Side-chain swaps in a nanobody against a DUF4440 protein

The target was a DUF4440 domain-containing protein from Actinomycetes, possibly a single domain of the full protein.

Target sequence: MADEAGAHPESQGRDHESDHARLTAAAADWAAAIVSDDSERIARFMADDWVMVSATGVSSREQFLSYVRSGDLTHSAMDLVGPPRIRVYGDTAVFTGRVTNTAHYRGSRFDADEWTTDVFMRRDGRWLCVLSHITAAAPD

Starting nanobody: EVQLVESGGGLVQPGRSLTLSCAASGFSVGESAVGWYRQAPGKQRELVAAIFLGYISYADSVKGRFTISRDNAKNSIYLQMNSLRPEDTALYYCAANPRTEEEPYWGQGTQVTVSS

Co-folded model of the target and the binder:
């Protein structure tokens, strides 16, 4: 059953609402992990084959985590702006939201405002992100 | 060995444009954090623009006027500087971090002077 538009049914009774709650919690916990700058904690939300796609191309899980481990990249804030759009298709889910964050790259502060889509897959009873796609939000 | 060679600097009038180029060798620009920094006389070196982990970031003072890009086939990084102002006068450096647990590599710099 669709939560708003286009979602398909799954197990009876609770699956979409439970999955929406789990995905919302996973996204919030992942953002908190990113702000903690703890690469091991961050990694727990990312599938082994996770990639990030943006205007500059494709970045791997190890590329992202290596910048966190080295201390070159830190985040001091990451916030979801408004409600996300969530669609669940069995063991795959699409989570889209507008996210602001404050990052520091080698000591220089950068603020970002982005539309982010995260594709999650259920693996071993957990939702893991396999793909993040990022587009800069248009200015006001 | 890693090398970065900047070019394209010069003397220009305010409001004009310049394109800086950085030719890289010894690593792939598509697989590295890369950026442009600048240092004006008597000031600290500051980040101007960077590409890292799929992000493009700009210093507030250049947003909307400068554009960083890279060309993976030519292994080069560019900085398009539009609407130049006297305060953009600086020595501009290309930088890269192909190995994240090491110090960045720097070019020798190219001078940009914006003056009447």
């Amino acid at each position: 059953m669709a939560d708003e538009a286009g979602a398909h049914p799954e197990s009876q009774g609770r699956d979409h609402e439970s999955d929406h709650a789990r995905l919302t919690a996973a996204a919030a916990d992942w953002a908190a992990a990113i702000v903690s700058d703890d690469s091991e904690r961050i990694a727990r939300f990312m599938a082994d084959d996770w990639v990030m796609v943006s205007a500059t191309g494709v970045s791997s899980r190890e590329q992202f985590l290596s910048y966190v481990r080295s201390g070159d990249l830190t985040h001091s804030a990451m916030d979801l702006v408004g409600p996300p759009r969530i669609r669940v298709y069995g063991d795959t889910a699409v989570f889209t939201g507008r996210v602001t964050n404050t990052a520091h790259y080698r000591g220089s502060r950068f603020d970002a405002d982005e539309w982010t889509t995260d594709v999650f897959m259920r693996r071993d009873g957990r939702w893991l992100c396999v793909l993040s796609h990022i587009t800069a939000a248009a200015p006001d | 060995e890693v090398q970065l060679v900047e070019s394209g600097g010069g003397l220009v009038q305010p409001g004009r444009s310049l394109t800086l180029s950085c030719a890289a060798s010894g690593f792939s620009v598509g697989e590295s954090a890369v950026g442009w920094y600048r240092q004006a006389p008597g000031k600290q070196r500051e980040l101007v623009a960077a590409i890292f982990l799929g992000y493009i970031s700009y210093a507030d003072s250049v947003k909307g006027r400068f554009t960083i890009s890279r060309d993976n086939a030519k292994n080069s990084i560019y900085l398009q500087m539009n609407s130049l102002r006297p305060e953009d006068t600086a020595l501009y450096y290309c930088a890269a971090n192909p190995r994240t647990e090491e110090e960045p590599y720097w070019g020798q710099g190219t001078q940009v002077t914006v003056s009447s």

The site on the target spanned a helix bearing Gln63, Phe64 and Tyr67, strands bearing Met52, Tyr105 and Phe110, and loop residues including Thr56 and Arg106. Numbering ran sequentially along each chain, without an antibody scheme. All structures and outcomes came from comparing computed models, and none was measured. Each step made one swap in the baseline, the best design up to that point.

Step 1 was F52I in CDR2, where the nanobody's Phe52 lay against target Leu73 and Tyr105. The swap was predicted to boost binding and entered the baseline. Ile52 kept Tyr105 and traded Leu73 for Tyr67 and Phe110. Nanobody Leu53 also gained a backbone hydrogen bond to target Thr56, and nanobody Thr100 reached target Ser66. The smaller, branched side chain probably fitted better among the aromatic rings and let the loop settle.

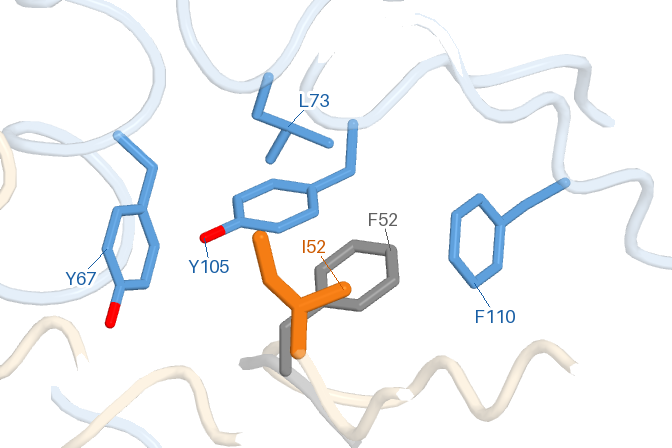
F52I, with the old side chain in gray, the new one in orange, and target Tyr67, Leu73, Tyr105 and Phe110 in blue. These views use one predicted model apiece and draw its polar contacts as dashes; the text goes by what most predictions agree on, which may be fewer bonds.

Step 2, E31D, shortened a CDR1 glutamate that made a backbone hydrogen bond to target Gln63. Predicted binding was essentially unchanged, and Glu31 stayed. Asp31 made the same bond, which apparently did not depend on side-chain length.

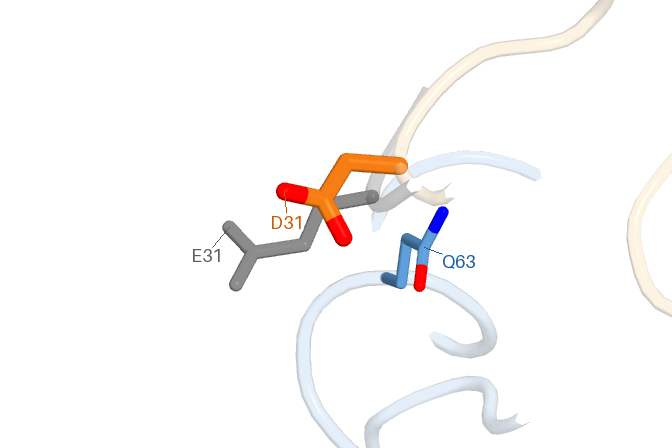
E31D beside target Gln63.

Step 3 was L53R in CDR2. Besides its backbone bond to target Thr56, Leu53 rested on Gln63, Phe64 and Tyr67 of the target helix. Arginine was predicted to diminish binding sharply and was dropped. The complex could not be modelled reliably, so the new contacts were unknown. A plausible cause was the cost of burying a charge against a largely aromatic patch.

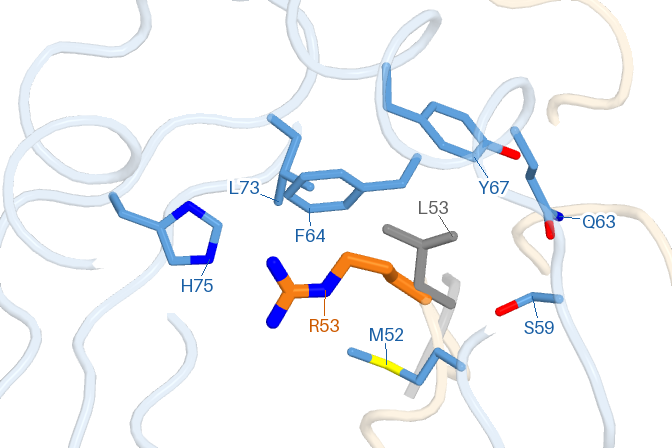
L53R with nearby target residues, including Met52, Gln63, Phe64 and Tyr67.

Step 4 returned to nanobody Glu31 and its backbone bond to target Gln63, removing the charge with E31Q. The prediction stayed level, and the baseline stood. Gln31 preserved the bond, suggesting that the negative charge contributed little here.

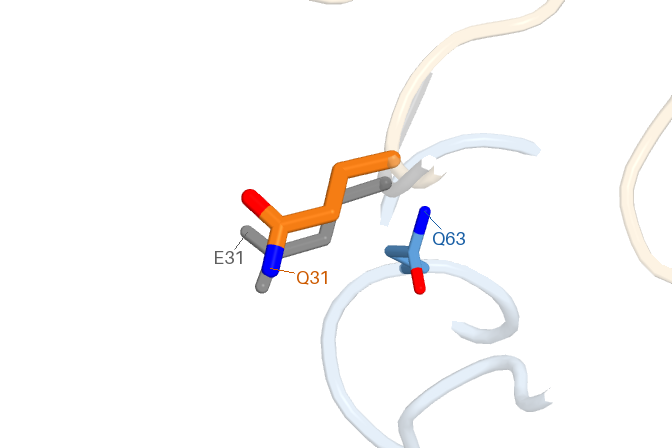
E31Q next to target Gln63.

In step 5, I51N put a polar amide in place of a CDR2 isoleucine that leaned on target Thr56. This was predicted to diminish binding, so Ile51 was retained. Asn51 still touched Thr56, but the backbone bond from nanobody Leu53 to that residue disappeared. Nanobody Tyr55 moved from target Phe110 to Leu73 and His75, while framework Leu47 met Phe110. The isoleucine may have helped hold CDR2 in a shape that suited its neighbours' contacts.

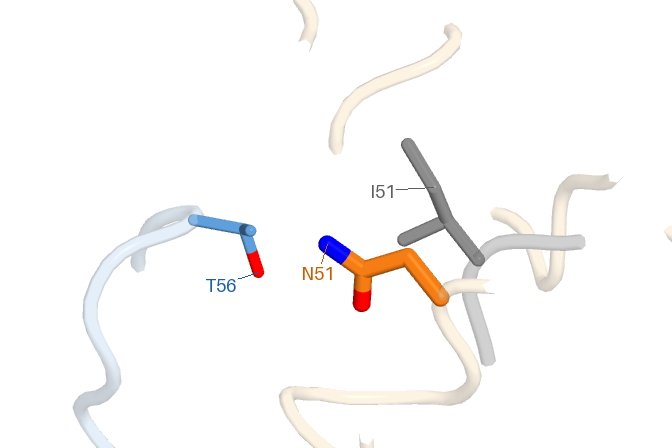
I51N alongside target Thr56.

Step 6, S57R, replaced a CDR2 serine in contact with target Phe110. It made no appreciable difference to predicted binding and was not kept. Arg57 stayed against Phe110 and formed a salt bridge with target Glu114, while Phe110 lost nanobody Tyr55 and gained Leu47. The cost of stripping water from the charges, or the reshuffled packing, may have offset the bridge.

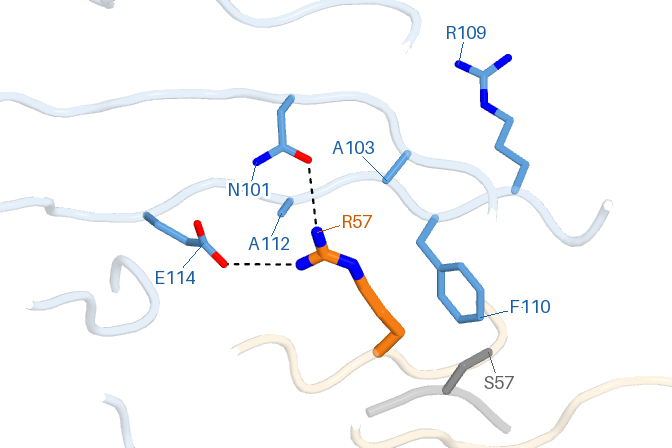
S57R among target residues including Phe110, Ala112 and Glu114.

Step 7 moved to CDR3 with T100S, at a threonine that sat against target Ser66 and Tyr67. Modelled binding held steady, and Thr100 remained. Ser100 still touched Tyr67 and hydrogen-bonded to the backbone of Ser66, perhaps a fair exchange for the lost methyl group.

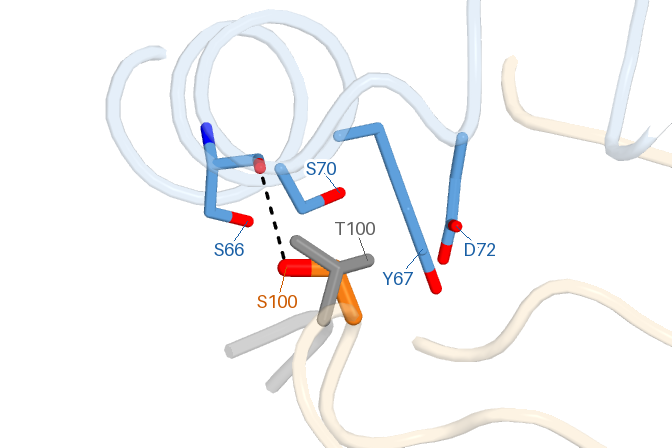
T100S with target Ser66, Tyr67, Ser70 and Asp72.

Step 8 was I56F, at a CDR2 isoleucine adjoining target Thr56. The variant was predicted to bind about as well as the baseline and was set aside. Phe56 touched target Ala55 as well as Thr56, but this loop probably offered too little surface to reward a ring.

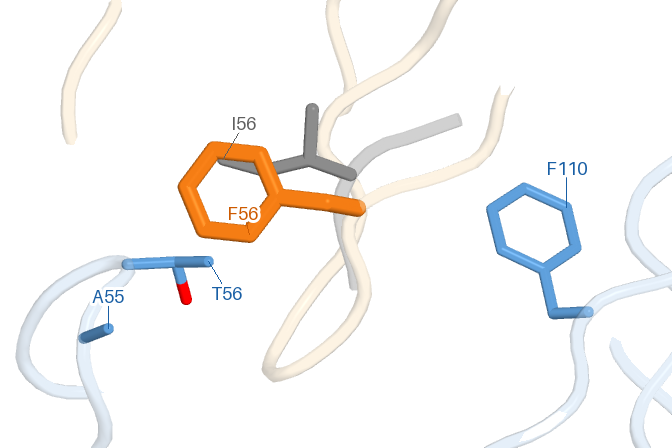
I56F near target Ala55, Thr56 and Phe110.

Step 9, G30D, added an acidic side chain where a CDR1 glycine only grazed target Gln63. The computed effect was neutral, and Gly30 stayed. Asp30 likewise just brushed Gln63, although nanobody Thr100 picked up target Ser70. The position seemed too peripheral for the new side chain to matter.

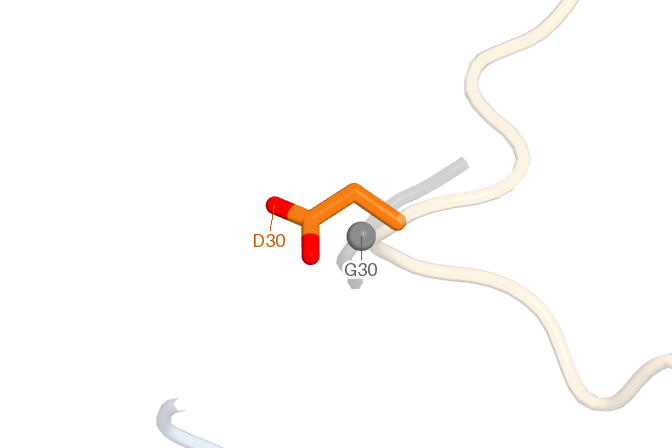
G30D, with no target residue close enough to be drawn.

Step 10 was N97L in CDR3. Asn97 made a backbone hydrogen bond to target Tyr67 and another hydrogen bond to target Tyr105. Predicted binding hardly moved, leaving the baseline as it was. Leu97 gave up both bonds and lay against target Arg106. Nanobody Tyr55 and Arg99 gained contacts with target His75 and Gln63, respectively, while nanobody Glu31 lost its bond to Gln63 and Thr100 left target Ser66 and Tyr67. The gains and losses may have roughly cancelled.

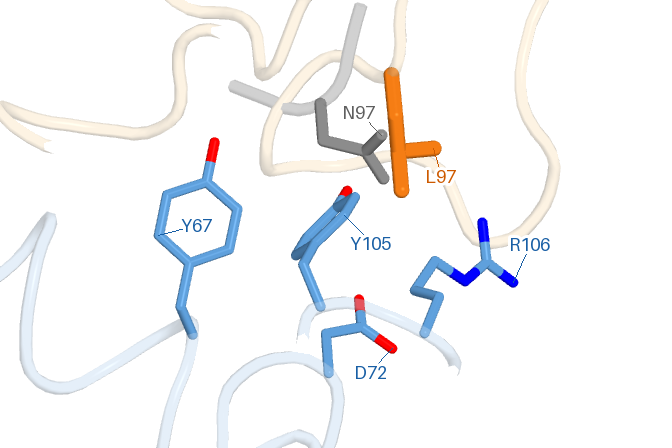
N97L with target Tyr67, Asp72, Tyr105 and Arg106.

Step 11, G54S, changed a CDR2 glycine that had only faint contact with target Met52, Ser54 and Thr56. Serine was predicted to boost binding, and the baseline became F52I+G54S. The new side chain settled against target Met52. It probably filled a small gap, and it may also have made the loop less flexible.

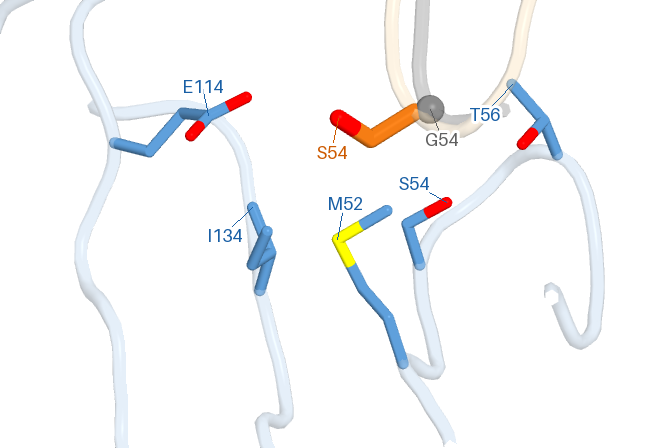
G54S facing target Met52, Ser54, Thr56, Glu114 and Ile134.

Step 12, S54T, added a methyl group to that nanobody serine where it met target Met52. Predicted binding was comparable, so serine was carried on. The threonine reached target Ser54 and Ile134 as well as Met52. There appeared to be room for it, but serine may already have supplied most of the benefit of replacing glycine.

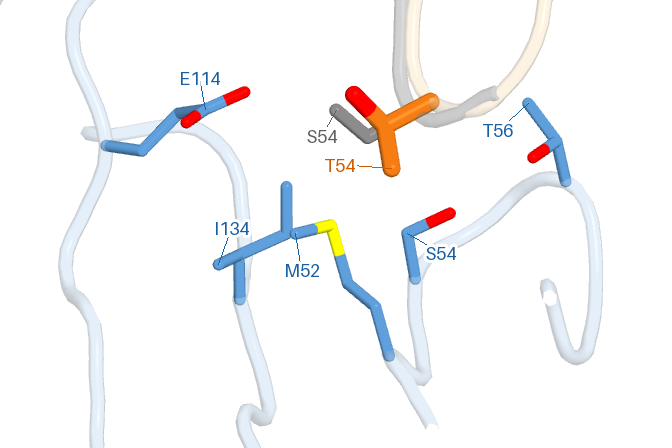
S54T facing target Met52, Ser54, Thr56, Glu114 and Ile134.

Step 13 was L53W, at the CDR2 leucine that nestled against target Gln63, Phe64 and Tyr67. The models predicted that it would diminish binding, and Leu53 stayed. Trp53 kept Phe64, Tyr67 and the backbone bond to target Thr56, left Gln63, and reached target Trp50 and Met52. However, nanobody Ile52 lost target Tyr67, and nanobody Ser54 lost target Met52. The bulky ring probably displaced its neighbours. Taken with L53R, this suggested that size mattered here as well as nonpolar character.

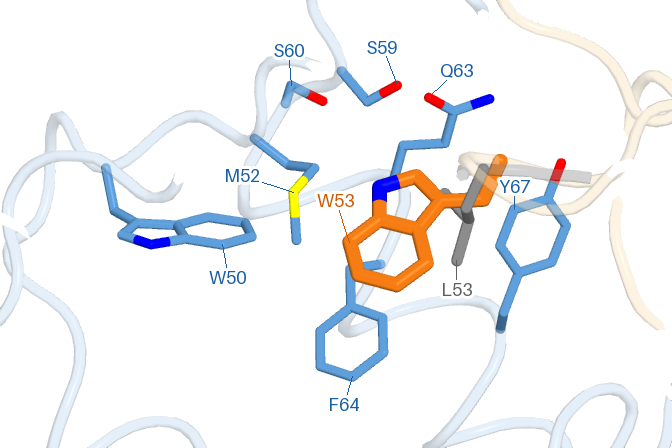
L53W among target residues including Trp50, Met52, Gln63, Phe64 and Tyr67.

Step 14, E101S, trimmed a CDR3 glutamate that touched target Ser70 and made a backbone hydrogen bond to target Asp72. No real change in binding was predicted, and the swap was not adopted. Ser101 had only a glancing contact with Asp72, which suggested that the original interactions were worth little.

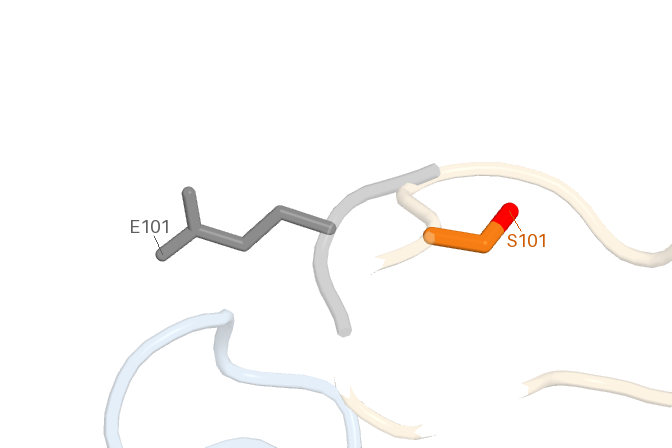
E101S, with the old nanobody laid onto the new pose and no target residue close enough to be drawn.

Step 15 was R99F, at a CDR3 arginine that only skimmed target Arg106. The swap was predicted to boost binding greatly and joined the baseline. Phe99 lay along the target helix against Glu62, Gln63, Ser66 and Tyr67, with a backbone hydrogen bond to Tyr67. Nanobody Glu103 also gained a salt bridge with target Arg106. The ring probably turned a nearly idle position into an anchor, and removing a positive charge near Arg106 may have helped the bridge form.

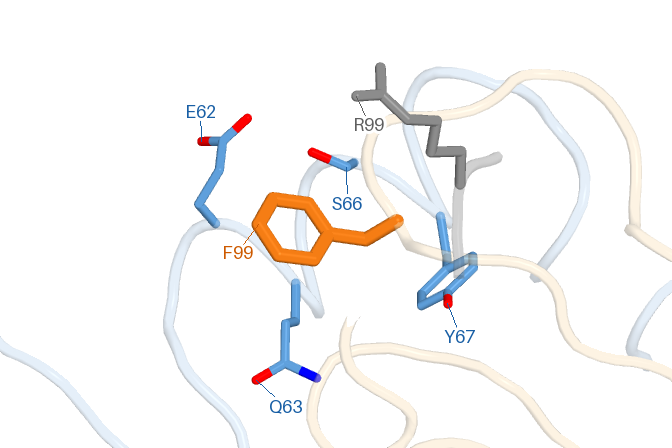
R99F with target Glu62, Gln63, Ser66 and Tyr67.

The best design in the series was F52I+G54S+R99F. Together these swaps were predicted to boost binding far beyond that of the starting nanobody, and the interface was modelled with confidence.

Final nanobody: EVQLVESGGGLVQPGRSLTLSCAASGFSVGESAVGWYRQAPGKQRELVAAIILSYISYADSVKGRFTISRDNAKNSIYLQMNSLRPEDTALYYCAANPFTEEEPYWGQGTQVTVSS

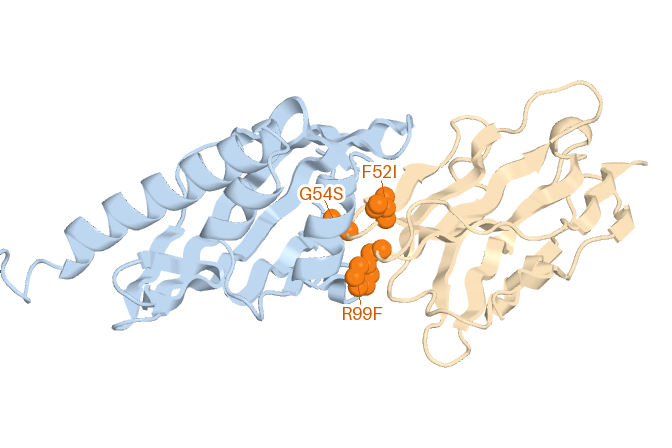
The whole final complex, with the target in pale blue, the nanobody in pale orange and the side chains that differ from the start as orange spheres.

Overall, the predictions favored well-fitted nonpolar side chains around the target's helix and aromatic residues, with target Tyr67 at the centre. On the nanobody, that meant phenylalanine at 99 along the helix, leucine at 53 against target Phe64 and Tyr67, and isoleucine at 52 among target Tyr67, Tyr105 and Phe110. They also favored isoleucine at 51 beside target Thr56, and serine or threonine at 54 against target Met52. Nanobody Ala33 on target Tyr67 and Tyr105, Tyr55 bonded to target His75 and Asn101, and Arg70 bonded to the backbone of target Thr56 added to the interface, though none was varied.

The choices to avoid, as modelled, were a charged or oversized residue at nanobody position 53, a polar amide at 51, and a return to phenylalanine at 52, glycine at 54 or arginine at 99. Positions 30, 31, 56, 57, 97, 100 and 101 tolerated the swaps tried without a predicted gain, even when a swap added a salt bridge or wider contact.